Scientist: The target is a VRR-NUC domain-containing protein from Pseudomonadota: MMTVEKDIEKYLIKRAKEIGALVRKCQWVGHNHCPDRILMLPHMTLWVEVKAPKQKPRAGQQREHERMRQHGQWVTVVASRADVDCLIAKLNDSES

The starting design is a 64-residue minibinder: MTDEEILKKMLREGEELYRNAARIFEEALEEAKAEGDEKAIEILRAHIRRNGKKWEEFKKRMGE

Predicted starting complex, target first:
């Protein structure tokens, strides 16, 4: 049985591959709260946390995401297929 | 916390982040090489270079 969160993650992977991104599950070594996935496009990198609808990253995740943003990383959260579609549209616009 | 202590903390945290990102890219690169995926290899080499450049630029900025 597939959870709503897992369905959203599969959709993210599908849509990301359609625009030419490499997608990998990621985990930190020696540290916690790595985002769920890294998307690697030819010209950019972003990190995506997947949540079920109406859920937000836990406090530890929020602190880690902010730390990553302070180092110039693009970290975003998707909680629906619609959020994925919106993200993909942004990525297509930035690839010009 | 003093400015010097803040800087050292940021440099340490940055190094951990950039090293972890580098490991992720390098592992993916080895997979792409094993599969003969030339396009993925090219993309991943670019990410490795960009990650290294960002780390060097960050260190330079923190030293100013």

How does it sit?

Colleague: Its first helix lies against the target's Trp28, Val29, Trp47 and His71, and its second against Leu22 and the stretch from Met40 to Thr45. All structures and binding effects here are computed, not measured.

Scientist: The binder's Arg23 hydrogen-bonds to the target's Gln27 backbone and rests on Val29. What's the verdict on Arg23→Glu?

Colleague: Unfavorable: much weaker predicted binding, with no reliable pose. Glutamate cannot donate a hydrogen bond to a backbone carbonyl, which may be why.

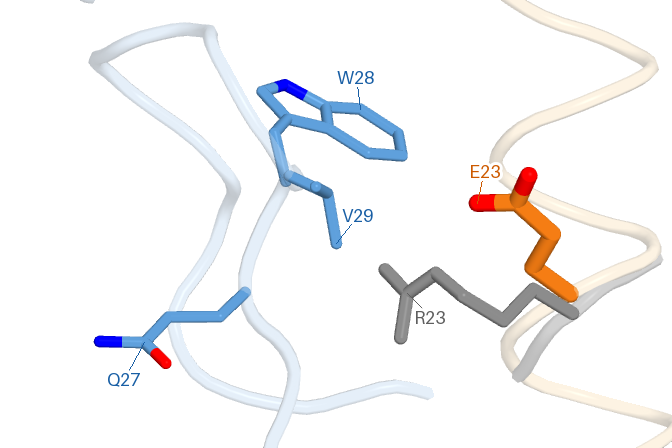
Arg23→Glu near target Gln27 and Val29, with the old side chain gray, the new orange and target residues blue. In every panel, a dashed line is a polar contact in that particular model; some don't hold up in repeat predictions, and the text doesn't count them.

Scientist: Asn20 touches the target's Trp28 and bonds to Val29's backbone. Is Asn20→Gln likely to reinforce the interaction?

Colleague: Yes, likely reinforced, and it enters the working design. Glutamine keeps both contacts and also leans on Val29, probably through its extra methylene. The binder's Glu16 gains bonds to target His31 and Arg67.

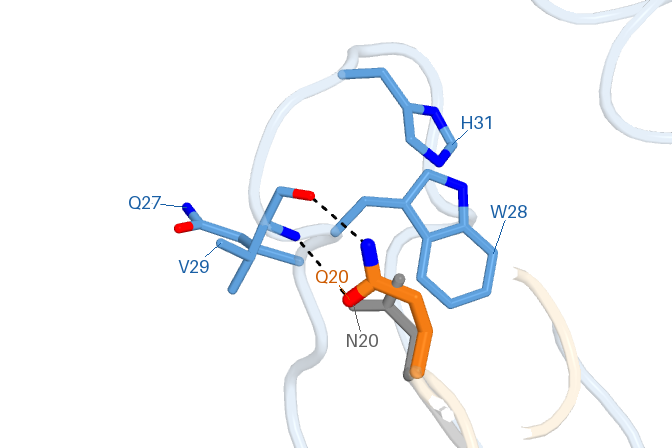
Asn20→Gln near target Trp28, Val29 and His31.

Scientist: Phe25 contacts the target's Ile38, Met40 and Thr45. His47 touches Met40 and Thr45, and bonds to Thr45 and the Leu41 and Met44 backbones. Does Phe25→Leu + His47→Asn leave binding unchanged?

Colleague: No, predicted binding goes up, and both are kept. Leu25 touches only Met40, while Asn47 retains Met40 and the Leu41 and Thr45 bonds. Smaller residues may let the second helix settle, since its Arg50 gains backbone bonds, but neither mutation can be credited alone.

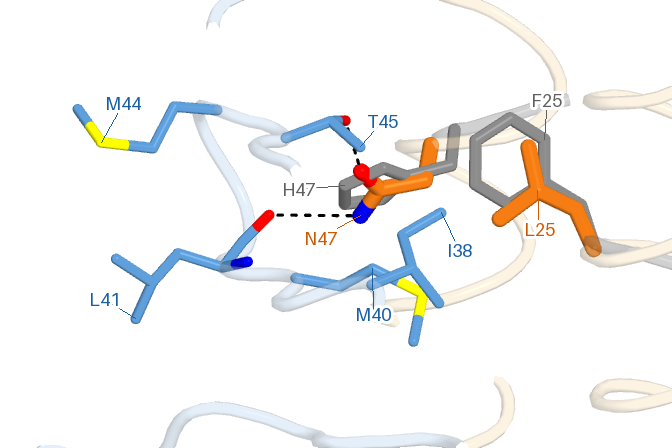
Phe25→Leu + His47→Asn near target Ile38, Met40, Leu41 and Thr45.

Scientist: Glu16 now just grazes the target's Val29 and His31. How does Glu16→Lys compare with the working design?

Colleague: It falls far short in predicted affinity, with no dependable placement. Lysine's positive charge may be repelled by the target's nearby Arg67.

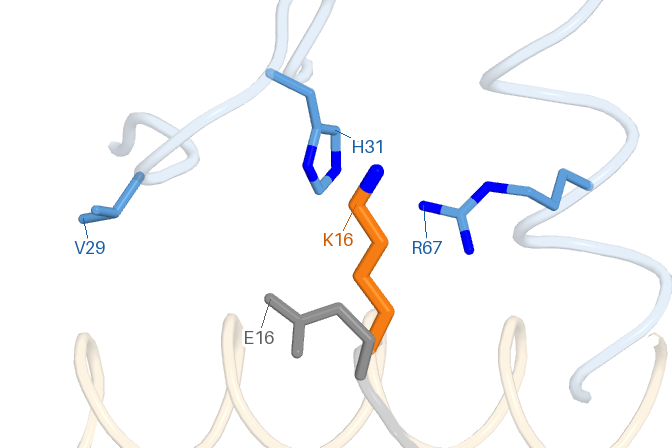
Glu16→Lys, overlaid on the earlier pose, near target Val29, His31 and Arg67.

Scientist: Tyr18 rests on the target's His71 and bonds to its backbone. Does Tyr18→Ile hold the target more firmly?

Colleague: No, far less firmly in the prediction, and the pose is uncertain. Isoleucine lacks the ring and hydroxyl that presumably make those contacts.

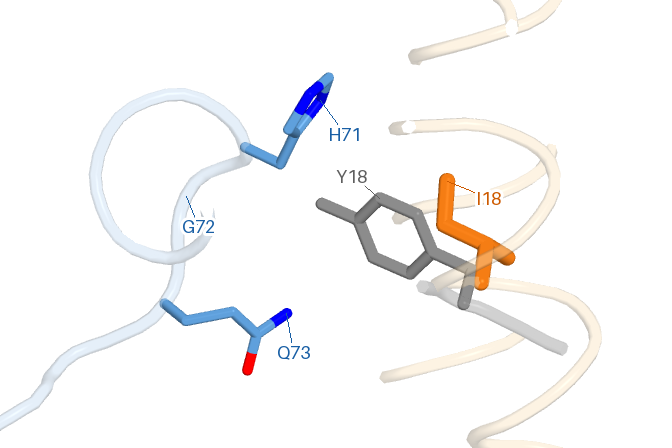
Tyr18→Ile, overlaid on the earlier pose, near target His71 and Gly72.

Scientist: Back to Arg23, on the target's Gln27 and Val29. What's the verdict on Arg23→Gln?

Colleague: Unfavorable: weaker predicted binding. Glutamine only brushes Val29 and loses the backbone bond, so arginine's reach or charge seems to matter.

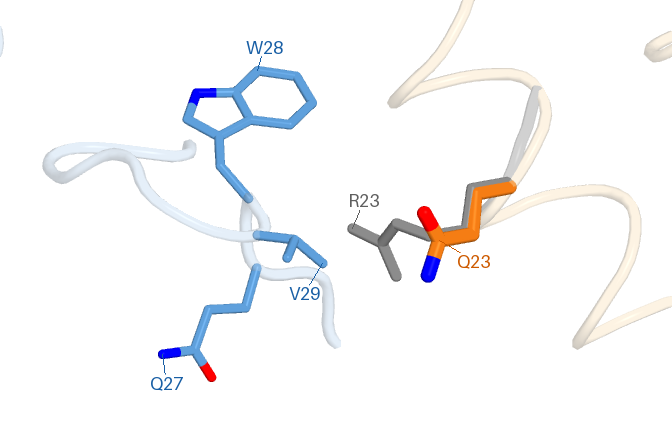
Arg23→Gln near target Gln27, Trp28 and Val29.

Scientist: Arg50 bonds to the target's Thr45 and the Leu41, Pro42 and Met44 backbones, and lies against His43 and Met44. Is Arg50→Met likely to reinforce binding?

Colleague: Yes, likely reinforced, so it joins the working design. Methionine gives up those bonds but stays against His43 and Met44, and the binder's Met10 gains contact with target His71. Perhaps arginine's bonds don't repay the cost of stripping water from its charge.

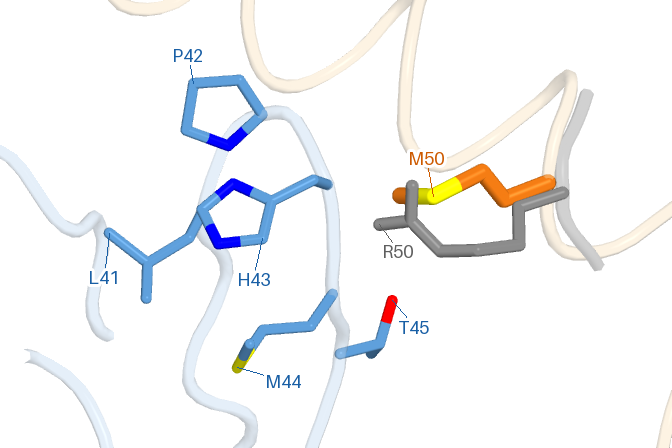
Arg50→Met near target Pro42, His43 and Met44.

Scientist: Does Arg23→Pro, replacing that link to the target's Gln27 and Val29, leave binding unchanged?

Colleague: No, predicted binding goes down sharply. Proline makes no lasting contact, and despite some gains elsewhere, the first helix loses contacts with target His31 and His71. Besides removing arginine's bond, it probably distorts the helix.

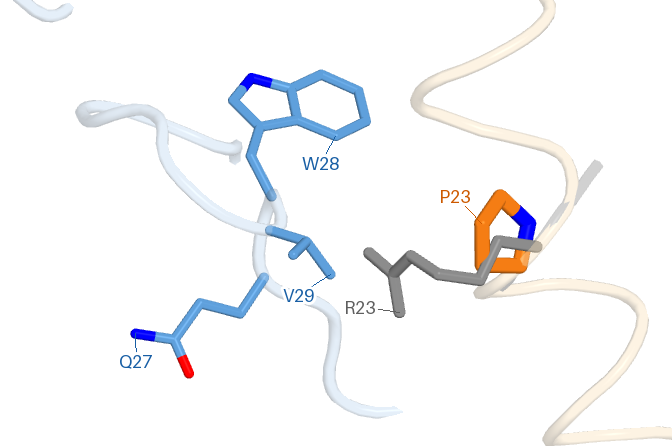
Arg23→Pro near target Gln27, Trp28 and Val29.

Scientist: Gln20 sits on the target's Trp28 and Val29, and Met50 on His43 and Met44. How does the double reversion Gln20→Asn + Met50→Arg compare?

Colleague: It falls short in predicted affinity. Arginine regains its bonds, but asparagine stops leaning on Val29, and the binder's Met10 and Gly14 lose target His71. More hydrogen bonds at one position need not improve the whole interface.

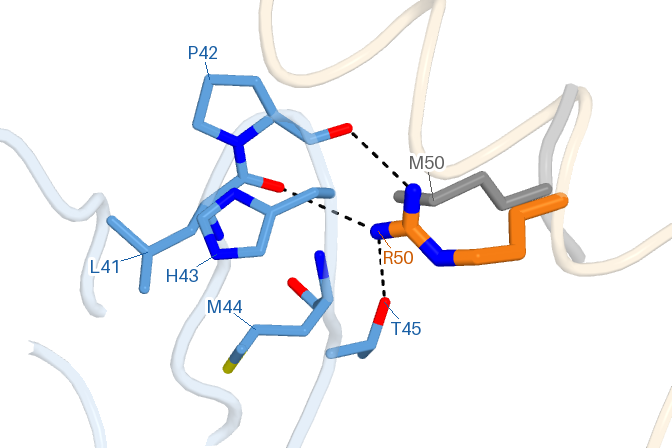
Met50→Arg near target Leu41, Pro42, His43 and Met44.

Scientist: Thr2, at the binder's tip, has no lasting target contact. Does Thr2→Ser give a firmer hold?

Colleague: No, about as firm in the prediction, and it isn't kept. Serine is also clear of the target. The binder's Glu16 loses its bonds, apparently at little cost.

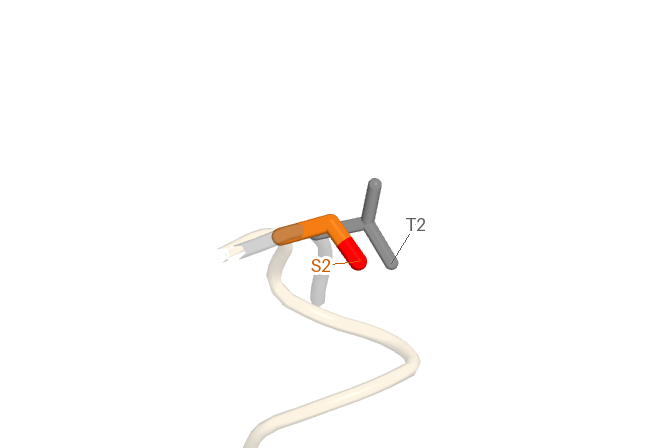
Thr2→Ser, with no target residue close enough to draw.

Scientist: Lys53, on the second helix, also makes no stable contact. What's the verdict on Lys53→Glu?

Colleague: Indifferent: no real predicted change, so lysine stays. Glutamate doesn't engage the target either, probably why the charge reversal is tolerated.

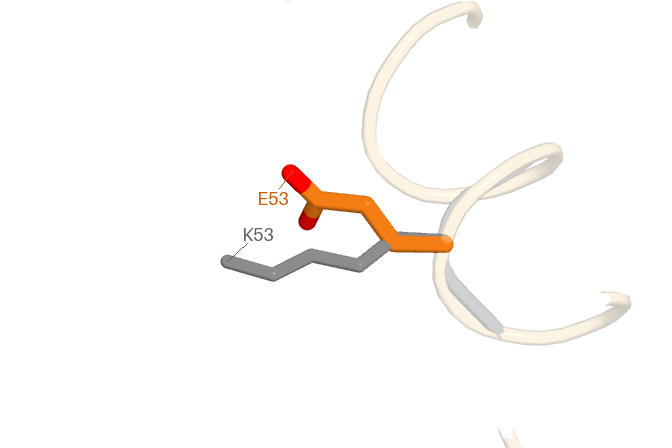
Lys53→Glu, with no target residue close enough to draw.

Scientist: Asn47 touches the target's Met40 and bonds to Thr45 and Leu41's backbone. Is Asn47→Gln likely to reinforce the interaction?

Colleague: No, likely badly undermined, with no trustworthy pose. The extra methylene may carry the amide past its partners.

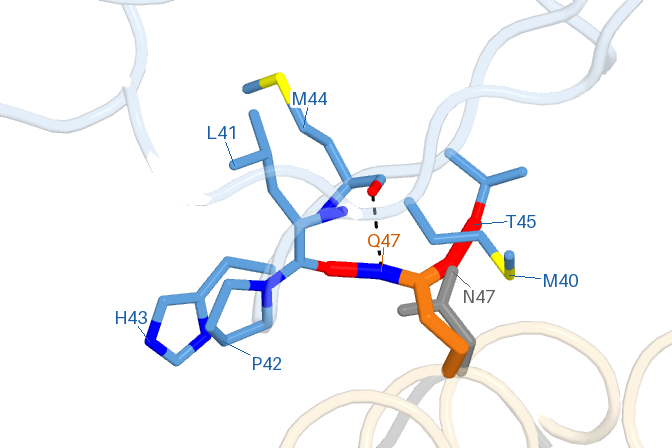
Asn47→Gln near target Met40, Leu41 and Thr45.

Scientist: The binder's Ile24 nestles among the target's Cys26, Trp28, Ile38 and Trp47. Does Ile24→Tyr leave binding unchanged?

Colleague: No, predicted binding drops steeply, and no convincing pose emerges. Tyrosine is probably too bulky for this hydrophobic pocket.

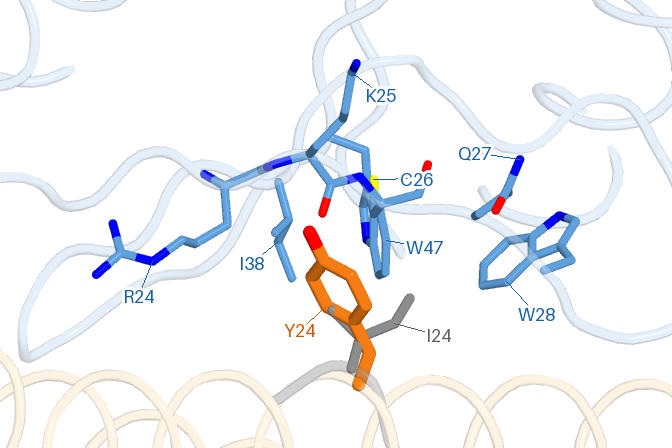
Ile24→Tyr, overlaid on the earlier pose, near target Cys26, Trp28, Ile38 and Trp47.

Scientist: Ala21 touches the target's Trp47. How does Ala21→Val compare?

Colleague: It closely matches the working design in predicted affinity, and alanine stays. Valine also reaches target Trp28, but losses at His71 and Met40 may cancel that gain.

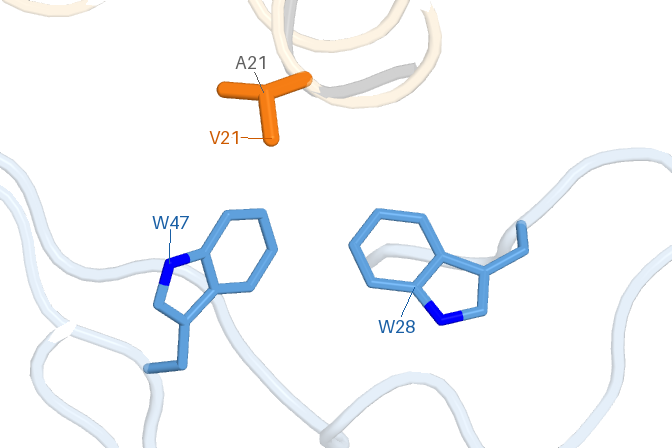
Ala21→Val near target Trp28 and Trp47.

Scientist: Tyr18 still bonds to the target's His71 backbone. Does Tyr18→Leu give a firmer hold?

Colleague: No, a less firm one is predicted. Leucine makes no lasting contact, and other bonds to target Arg67, His71 and Gly72 disappear. Tyrosine may steady this whole edge.

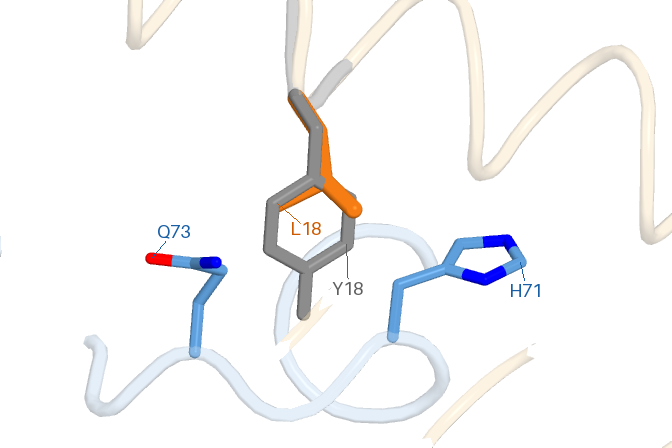
Tyr18→Leu near target His71 and Gln73.

Scientist: Beside Tyr18's bond to target His71, Lys54 touches target Gly72 and bonds to its backbone. What's the verdict on Tyr18→Trp + Lys54→Gln?

Colleague: Unfavorable: much weaker predicted binding, without a reliable pose. Both backbone bonds could be disrupted, but the two effects can't be separated.

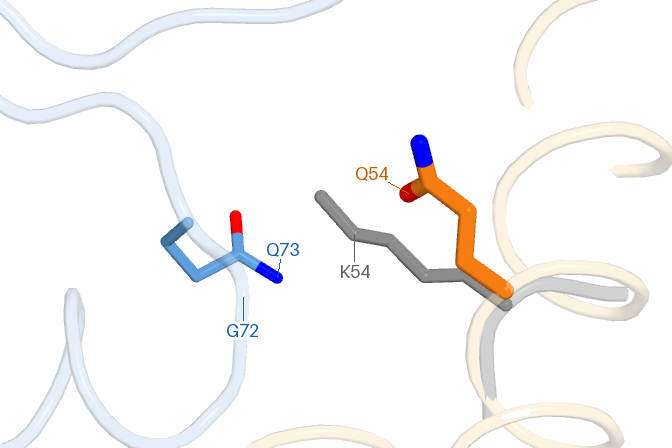
Lys54→Gln, overlaid on the earlier pose, near target Gly72 and Gln73.

Scientist: Leu17 lies against the target's Trp28, Met68 and His71, while Asp37, in the binder's loop, has no lasting contact. Is Leu17→Glu + Asp37→Asn likely to reinforce binding?

Colleague: No, likely severely undermined, with no credible placement. Burying a charge in that largely nonpolar patch is the probable cause, though this round doesn't isolate it.

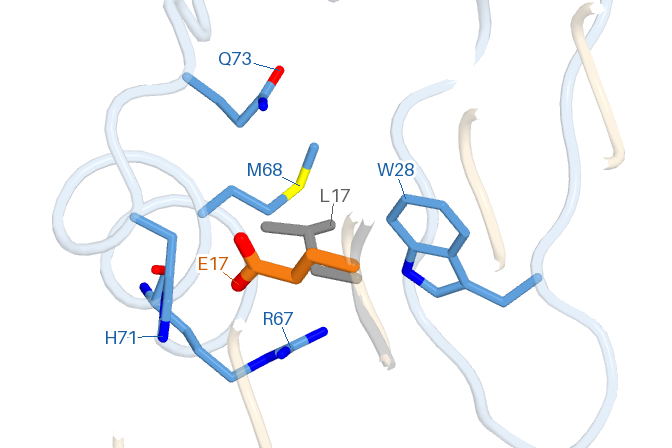
Leu17→Glu, overlaid on the earlier pose, near target Trp28, Met68 and His71.

Scientist: Which design comes out best overall?

Colleague: The one carrying Asn20→Gln + Phe25→Leu + His47→Asn + Arg50→Met, predicted to bind far better than the start, with a confidently modelled interface: MTDEEILKKMLREGEELYRQAARILEEALEEAKAEGDEKAIEILRANIRMNGKKWEEFKKRMGE

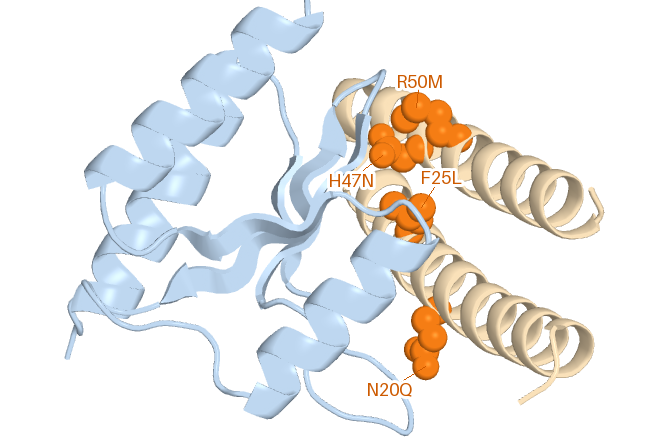
The final complex, with the target pale blue, the binder pale orange and the changed side chains as orange spheres.

Scientist: So what does this target want from a binder?

Colleague: The predictions favor an aliphatic core on the first helix: Leu17, a small residue at 21, and Ile24, facing the target's Trp28 and Trp47. Around it, they favor polar groups with the right reach to the target's backbone: Tyr18 to His71, Gln20 to Val29, and Arg23 to Gln27. They also prefer glutamate to lysine at 16, near target Arg67.

On the second helix, Ile43 and Leu44 cover the target's Leu22 and Met40. The predictions favor asparagine at 47, introduced together with Leu25, and methionine at 50 against target His43 and Met44.

They disfavor a bulky ring at 24, glutamine at 47, the tested replacements for Tyr18 and Arg23, and probably charge at 17. The mutations at binder positions 2 and 53, away from the interface, make little predicted difference.